The target is a putative sigma-54 modulation protein from Vibrio caribbeanicus, possibly a single domain of it: MKINITGKNIEVTSAIRTHIESKFKKLEKWQADIISCQTSFCEEPNKQKKFEAIITVPKGQLFASAVNDDLYIAVNEVEQKLERQLNKLRHKPEARRTDKPELFEETE

The starting binder is a nanobody of 116 residues, numbered sequentially along its chain: EVQLVESGGGQVETGGSLRLSCQASGSVSRIKYNAWFRQRPGKEREFVATIMVSFGSTTYGSSVKGRFTISRDNAKSTVYLQMNSLKPEDTAVYYCYAGFDNGGSWGQGTQVTVSS

This is the structural model for those sequences.
């Protein structure tokens, strides 16, 4: 899976790139559904690190973001959020009736 | 509670240009990124372009890269799609999309028709 990585006011070091690529490897089980993966990060004024990611799938896009004083933790949080969203796309409960999958509402 | 209003669609000859606009209103601070998708006749909806609100990172679909440009006016909460070198296969309904932390909102779509 190819991951686009952009730093806004922080250099994209090989260590940062390796961590993002390693952590996002877990998303490869959905690789057949993923058209593209775009990530960006920046440092906010209070030394907080913001990491954002967009995954493009055929019917739309999934987004996640996280802020942490440790960028590596923010990356981990974003990956987990995306994994949960991808799971929901695949594991929408099928209705007991013969309804098509797209109309099942989940309990909150 | 984000409403999207698209404009700028219409008919244009092959090789021509159009600029689509998408004005957001309501809870616009929720918007994390904007995108354009399109649906060509008889085809499924396909990705065209994305722009992240956080300083403008962009990504394009392979069929439009180099010809289309997505941009955003943050002050107006308006996203644009500049379409140059249009071809008949660009004929489609174009949908604006605003992405949130969880989910997003679609516009109603605007028709673009490229004639020979």

The site lies mostly on the target's strands, where the nonpolar I54 and F63 sit among the polar Q38, E52 and Q61. From CDR1, the binder's K32 rests on F63, while Y33 covers I54, Q61 and F63 and hydrogen bonds to the Q61 backbone. From CDR2, M52 lies across the target's Q38, E52, A53 and I54, and F55 meets K8 in a loop. The binder's T50, S54, T59 and D101 hydrogen bond to the target's Q61, E52, Q38 and S65, respectively. Framework residue F37 contacts the target's G60 and Q61, and F47 contacts T56.

All structures and effects on binding described here are computed, reflecting how a structure prediction model judges the interface, and none is measured. Each trial makes substitutions in the binder and is compared with the baseline, the best design up to that point.

Trial 1 combines A35H, M52Y and T58N, and predicted binding is much weaker. The variant has no reliable placement on the target. In the baseline, A35 and T58 only graze the target's Q61 and Q38, whereas M52 is central to the interface. A rigid tyrosine may fit poorly where the flexible methionine lies, but the three effects cannot be separated.

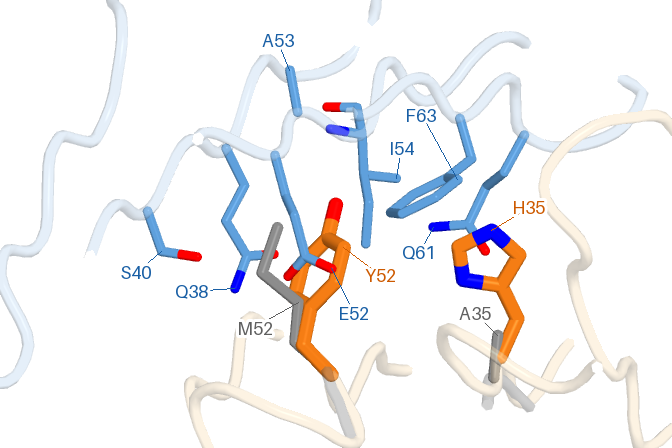
M52Y and A35H, laid onto the baseline pose near the target's Q38, E52, I54 and Q61, with old side chains gray, new ones orange and target residues blue. Each close-up shows one of several predicted models, with close polar atoms joined by dashes; only those that persist from model to model count as bonds in the text.

Trial 2 makes G104A in CDR3, which is predicted to be harmless. Neither glycine nor alanine holds a steady contact with the target. Elsewhere, the binder's Y97 gains a hydrogen bond to the target's Q61 backbone and M52 loses touch with A53, to no net advantage. The baseline keeps its glycine.

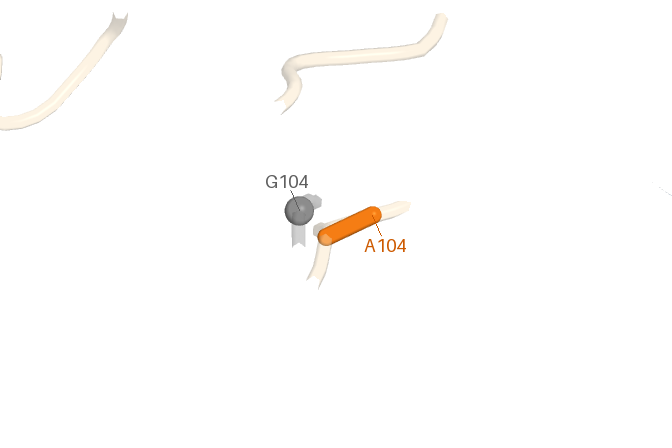
G104A, with no target residue close enough to be drawn.

In trial 3, A35Y, S54D and Y97R together give a large predicted loss. No dependable pose emerges. The binder's S54 normally hydrogen bonds to the target's E52, and aspartate would put a negative charge beside that carboxylate. Repulsion is a plausible cause, although a bulky tyrosine at 35 or a charged arginine at 97, both near the target's Q61, could also contribute.

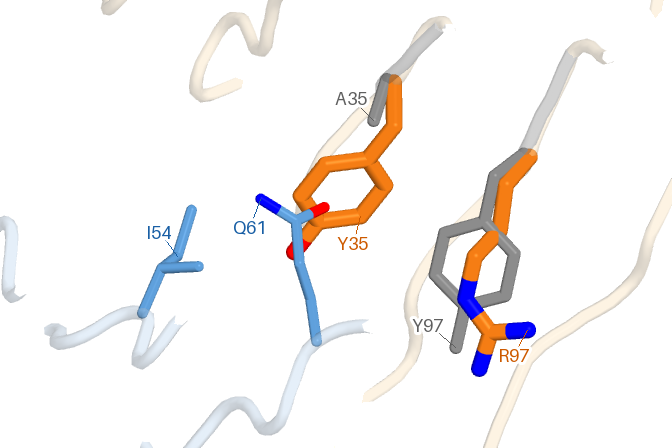
A35Y and Y97R, laid onto the baseline pose beside the target's I54 and Q61.

Trial 4 tests M52E, T58H and D101M, and predicted affinity decreases sharply. The complex cannot be modelled with confidence. Glutamate would bring charge to the patch that methionine covers, next to the target's nonpolar I54 and acidic E52. Methionine at 101 also cannot reproduce the aspartate's hydrogen bond to the target's S65, so more than one substitution may be responsible.

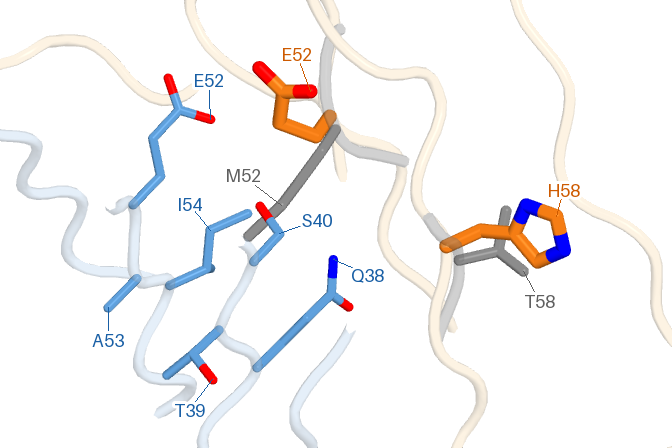
M52E and T58H, with the target's Q38, S40, E52 and I54.

Trial 5 makes Y33V alone, and it is predicted to be harmful. Valine still lies against the target's I54 and F63, but gives up both the packing and the hydrogen bond that tyrosine makes at Q61. New contacts from the binder's Y97 to the Q61 backbone and from W106 to G60 do not compensate. The result suggests that position 33 serves better when it can engage Q61.

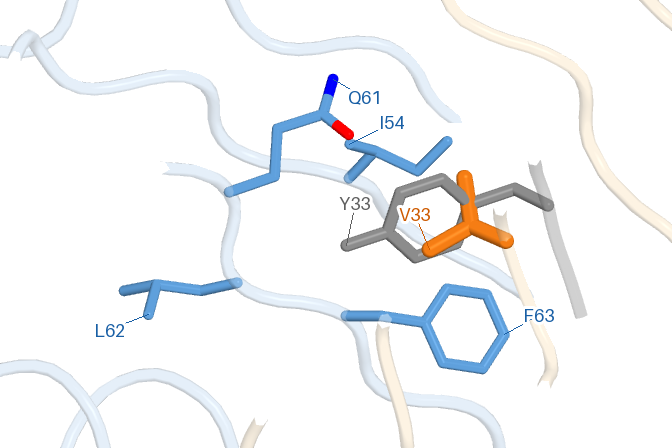
Y33V beside the target's I54, Q61 and F63.

With Y33I, F55D and S57H, trial 6 shows a large predicted loss. Its pose is too uncertain to supply new contacts. Isoleucine, like valine, has no polar group to offer the target's Q61. The same variant replaces the ring against the target's K8 with an acid and enlarges a serine near Q38 and S40, so the loss cannot be assigned to position 33 alone.

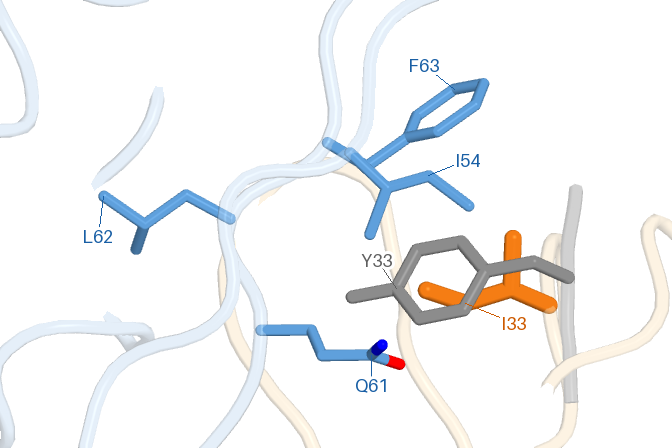
Y33I among the target's I54, Q61, L62 and F63.

Trial 7 introduces F100M in CDR3, and predicted binding is essentially unchanged. Both side chains only brush the target's F63, which probably explains why the ring is dispensable. A hydrogen bond appears between the binder's S57 and the target's Q38 without improving the outcome, and the substitution is not kept.

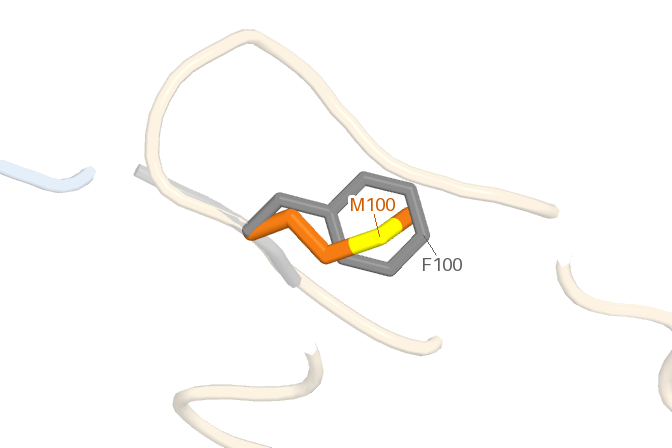
F100M, shown without target residues because none is near enough.

Trial 8 makes F55S in CDR2, and predicted affinity increases. Serine preserves the contact with the target's K8 and adds a hydrogen bond to S40. Its neighbours also engage: the backbone of the binder's S54 hydrogen bonds to K8, and S57 both rests on and hydrogen bonds to the target's T6. Removing the ring seems to let the loop settle against this polar surface, outweighing the loss of Y33's hydrogen bond to the Q61 backbone. This variant becomes the baseline.

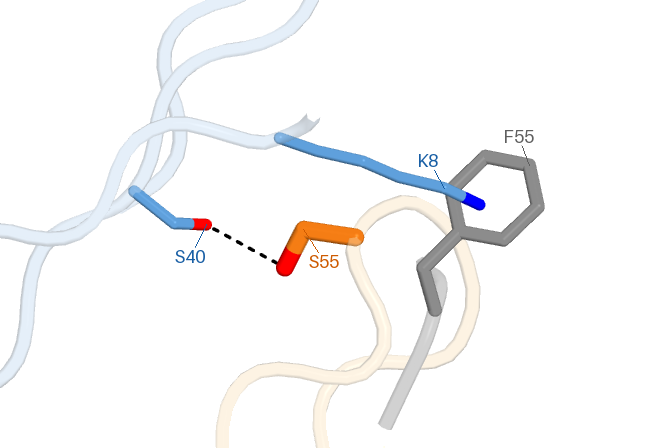
F55S with the target's K8 and S40.

Trial 9 pairs Y97W with G104V, and the combination is predicted to be very harmful. No convincing complex forms in the model. In the baseline, the binder's Y97 lightly touches the target's Q61 and F104, and G104 skims the target's E105 and E106. Both substitutions add bulk and might crowd CDR3, but such faint contacts do not explain a loss of this size.

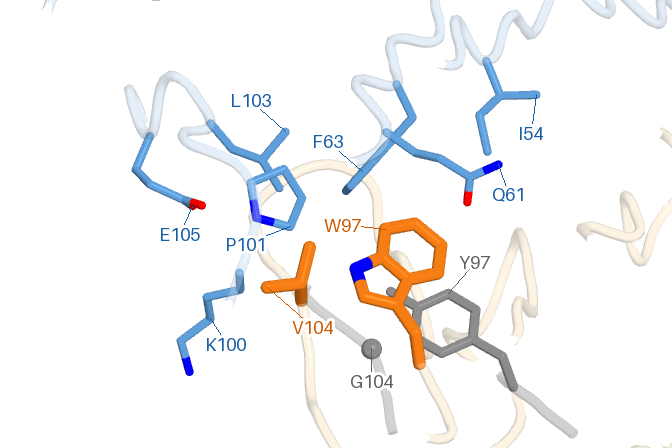
Y97W and G104V, with target residues including Q61, F63, L103 and E105.

In trial 10, Y33S and D101E give a predicted gain. Serine stays on the target's I54, releases F63 and hydrogen bonds to Q61, something valine cannot do with its side chain. Glutamate, longer than aspartate, now lies against F63, perhaps making up for the departed tyrosine.

The pose also shifts. The binder's F47 reaches the target's I35, M52 reaches S40, and S57 hydrogen bonds to N4. In exchange, F37 leaves Q61, M52 leaves A53, and S55 loses its hydrogen bond to S40. The gain belongs to the pair, and both substitutions enter the baseline.

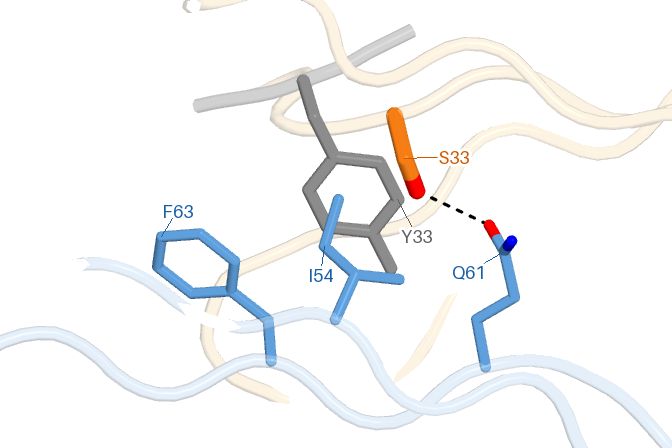
Y33S beside the target's I54, Q61 and F63.

Trial 11 combines A35R and T59E, and predicted binding is far weaker. The model finds no trustworthy pose. Arginine needs much more room than the alanine near the target's Q61, and glutamate puts a charge where threonine rests on Q38. Every enlargement of A35 has accompanied a large predicted loss, which hints at limited space, though none is tested alone.

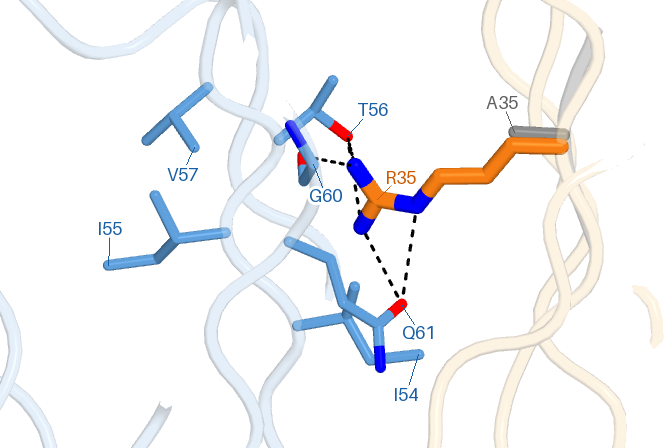
A35R near the target's I54, T56, G60 and Q61.

Trial 12 makes K32W in CDR1, and the result is a predicted loss. Tryptophan lies against the target's F63 just as lysine does, so the contacts do not explain the difference. Lysine's flexibility or charge may matter, and an aromatic partner for F63 is evidently no automatic improvement. K32 stays.

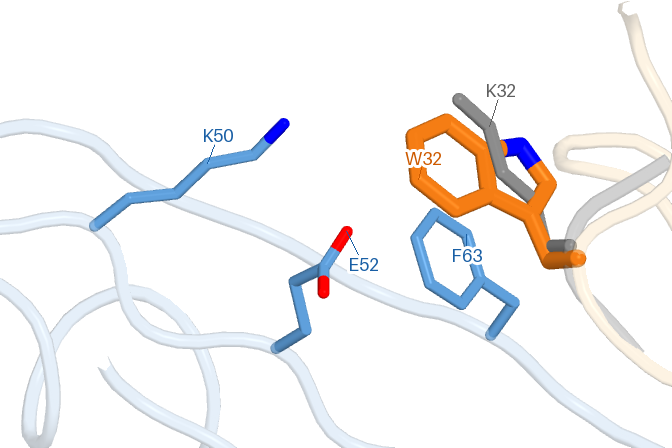
K32W with the target's K50, E52 and F63.

For S57Y in trial 13, predicted affinity decreases. The baseline serine hydrogen bonds to the target's N4 and Q38, and its backbone also bonds to Q38. Tyrosine keeps the N4 and backbone bonds and adds packing against both residues, but loses the side-chain bond to Q38. A short, well-placed hydroxyl appears to be worth more here than extra surface.

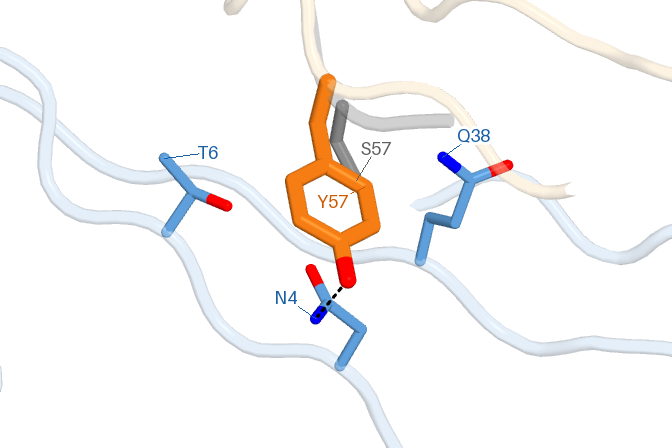
S57Y beside the target's N4, T6 and Q38.

Trial 14 tests F100A, which is predicted to be neutral. Alanine, like phenylalanine and methionine, has only a glancing contact with the target's F63. Since most of the side chain can go without consequence, position 100 seems to contribute little. The baseline is unchanged.

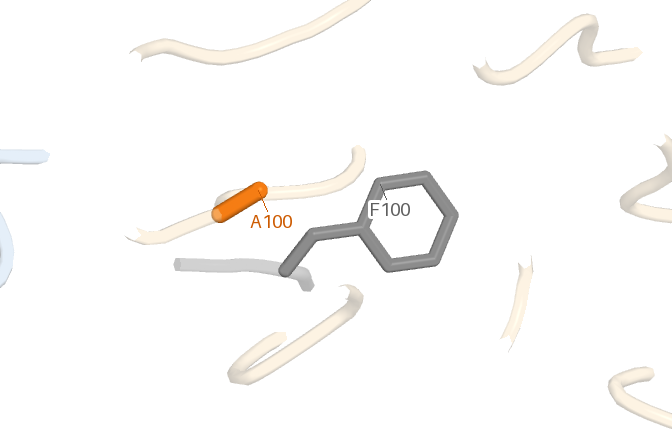
F100A, with no target residue within drawing range.

Trial 15 brings together N34S, T50H and Y97S, for a large predicted loss. All three weaken the hold on the target's Q61. Position 34 loses its light touch, and histidine at 50 trades threonine's hydrogen bond for contact with I54. Serine at 97 barely reaches Q61, whereas the baseline tyrosine lies over G60 and Q61 and hydrogen bonds to the Q61 backbone.

The binder shifts, so that S33 also loses its bond to Q61 and F47 leaves the target's I35 and T56. New contacts from F47, M52 and S54 to the target's Q38, F63 and K50, respectively, do not make up the deficit. Dismantling the network around Q61 is the likely cause.

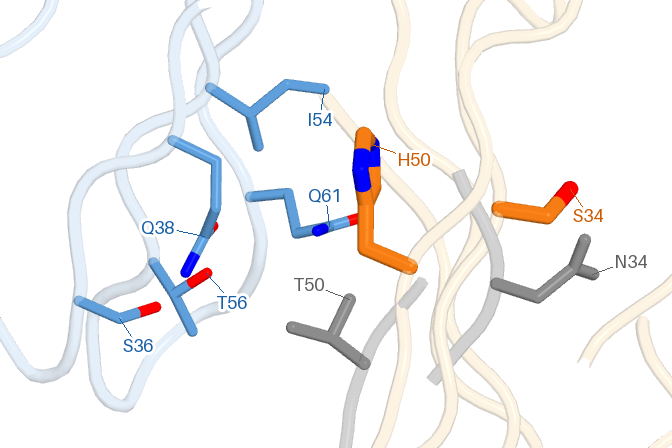
T50H and N34S, with the target's Q38, I54, T56 and Q61.

In trial 16, T50S, M52G and S57R make predicted binding much weaker. The binder's position on the target becomes uncertain. Glycine removes a side chain that spans the target's Q38, T39, S40, E52 and I54, and arginine replaces the small hydroxyl at N4 and Q38. Either seems more disruptive than serine at 50, which retains a hydroxyl, but this trial cannot distinguish them.

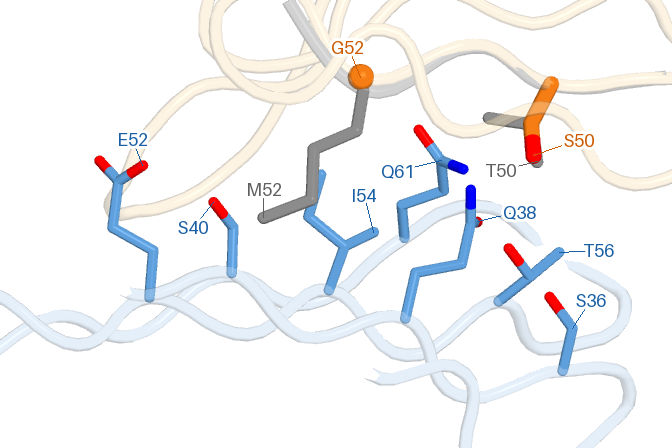
M52G and T50S, laid onto the baseline pose near the target's Q38, S40, E52, I54 and Q61.

Trial 17 makes T50Y on its own, and predicted affinity decreases steeply. This single substitution is enough to leave the model without a reliable pose. Threonine hydrogen bonds to the target's Q61 at short range, while tyrosine carries its hydroxyl at the end of a large ring. Together with the histidine variant, this suggests that position 50 has little room to spare.

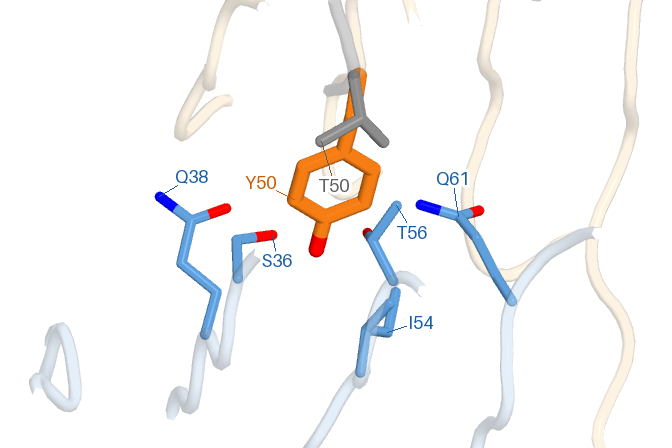
T50Y among the target's S36, Q38, I54, T56 and Q61.

Trial 18 combines S55A, T59V and F100H, and the set is predicted to be helpful. Alanine settles against the target's T6, where the baseline serine only grazes T6 and S40. Valine, similar in shape to threonine but nonpolar, keeps the contact with Q38 and extends it to S36. Histidine remains marginal to F63. Closer packing in CDR2 is the likeliest explanation, although no substitution is isolated. All three are carried forward.

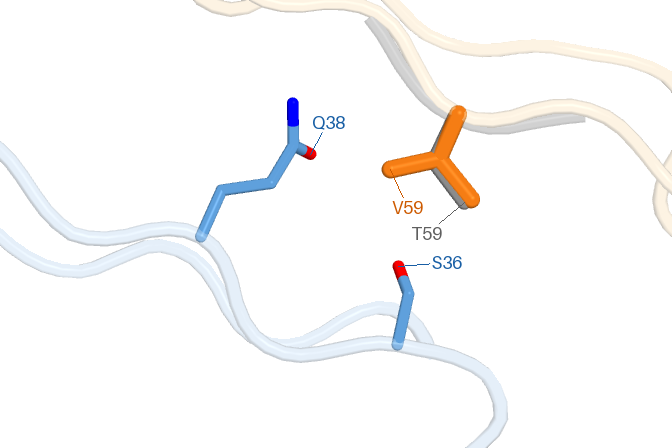
T59V with the target's S36 and Q38.

The trial 18 design is the best overall. It differs from the start by Y33S, F55A, T59V, F100H and D101E, its interface is modelled with confidence, and its predicted binding is far stronger: EVQLVESGGGQVETGGSLRLSCQASGSVSRIKSNAWFRQRPGKEREFVATIMVSAGSTVYGSSVKGRFTISRDNAKSTVYLQMNSLKPEDTAVYYCYAGHENGGSWGQGTQVTVSS

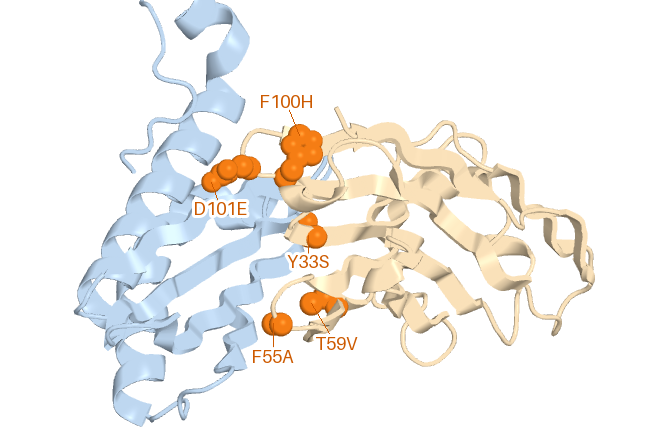
The whole final complex, with the target pale blue, the binder pale orange and the side chains that differ from the start as orange spheres.

Against this target, the predictions favor a binder that surrounds Q61 with hydrogen-bonding partners: serine at 33, threonine at 50 and tyrosine at 97. They favor a flexible, nonpolar methionine at binder position 52, spread over the target's Q38, T39, S40, E52 and I54. The rest of CDR2 does best with compact side chains: serine at 54 for the target's E52 and K8, alanine at 55 against T6, serine at 57 for Q38, and valine at 59 against S36 and Q38. The binder's K32 and E101 cover the target's F63, while framework residues F37 and F47 cover G60, I35 and T56. Position 100 tolerates varied side chains.

The predictions argue most directly against large aromatic residues at binder positions 32, 50, 55 and 57, and against valine at 33. With less certainty, because the evidence comes from combined substitutions, they also discourage enlarging A35, replacing M52 or Y97, and placing an acid opposite the target's E52.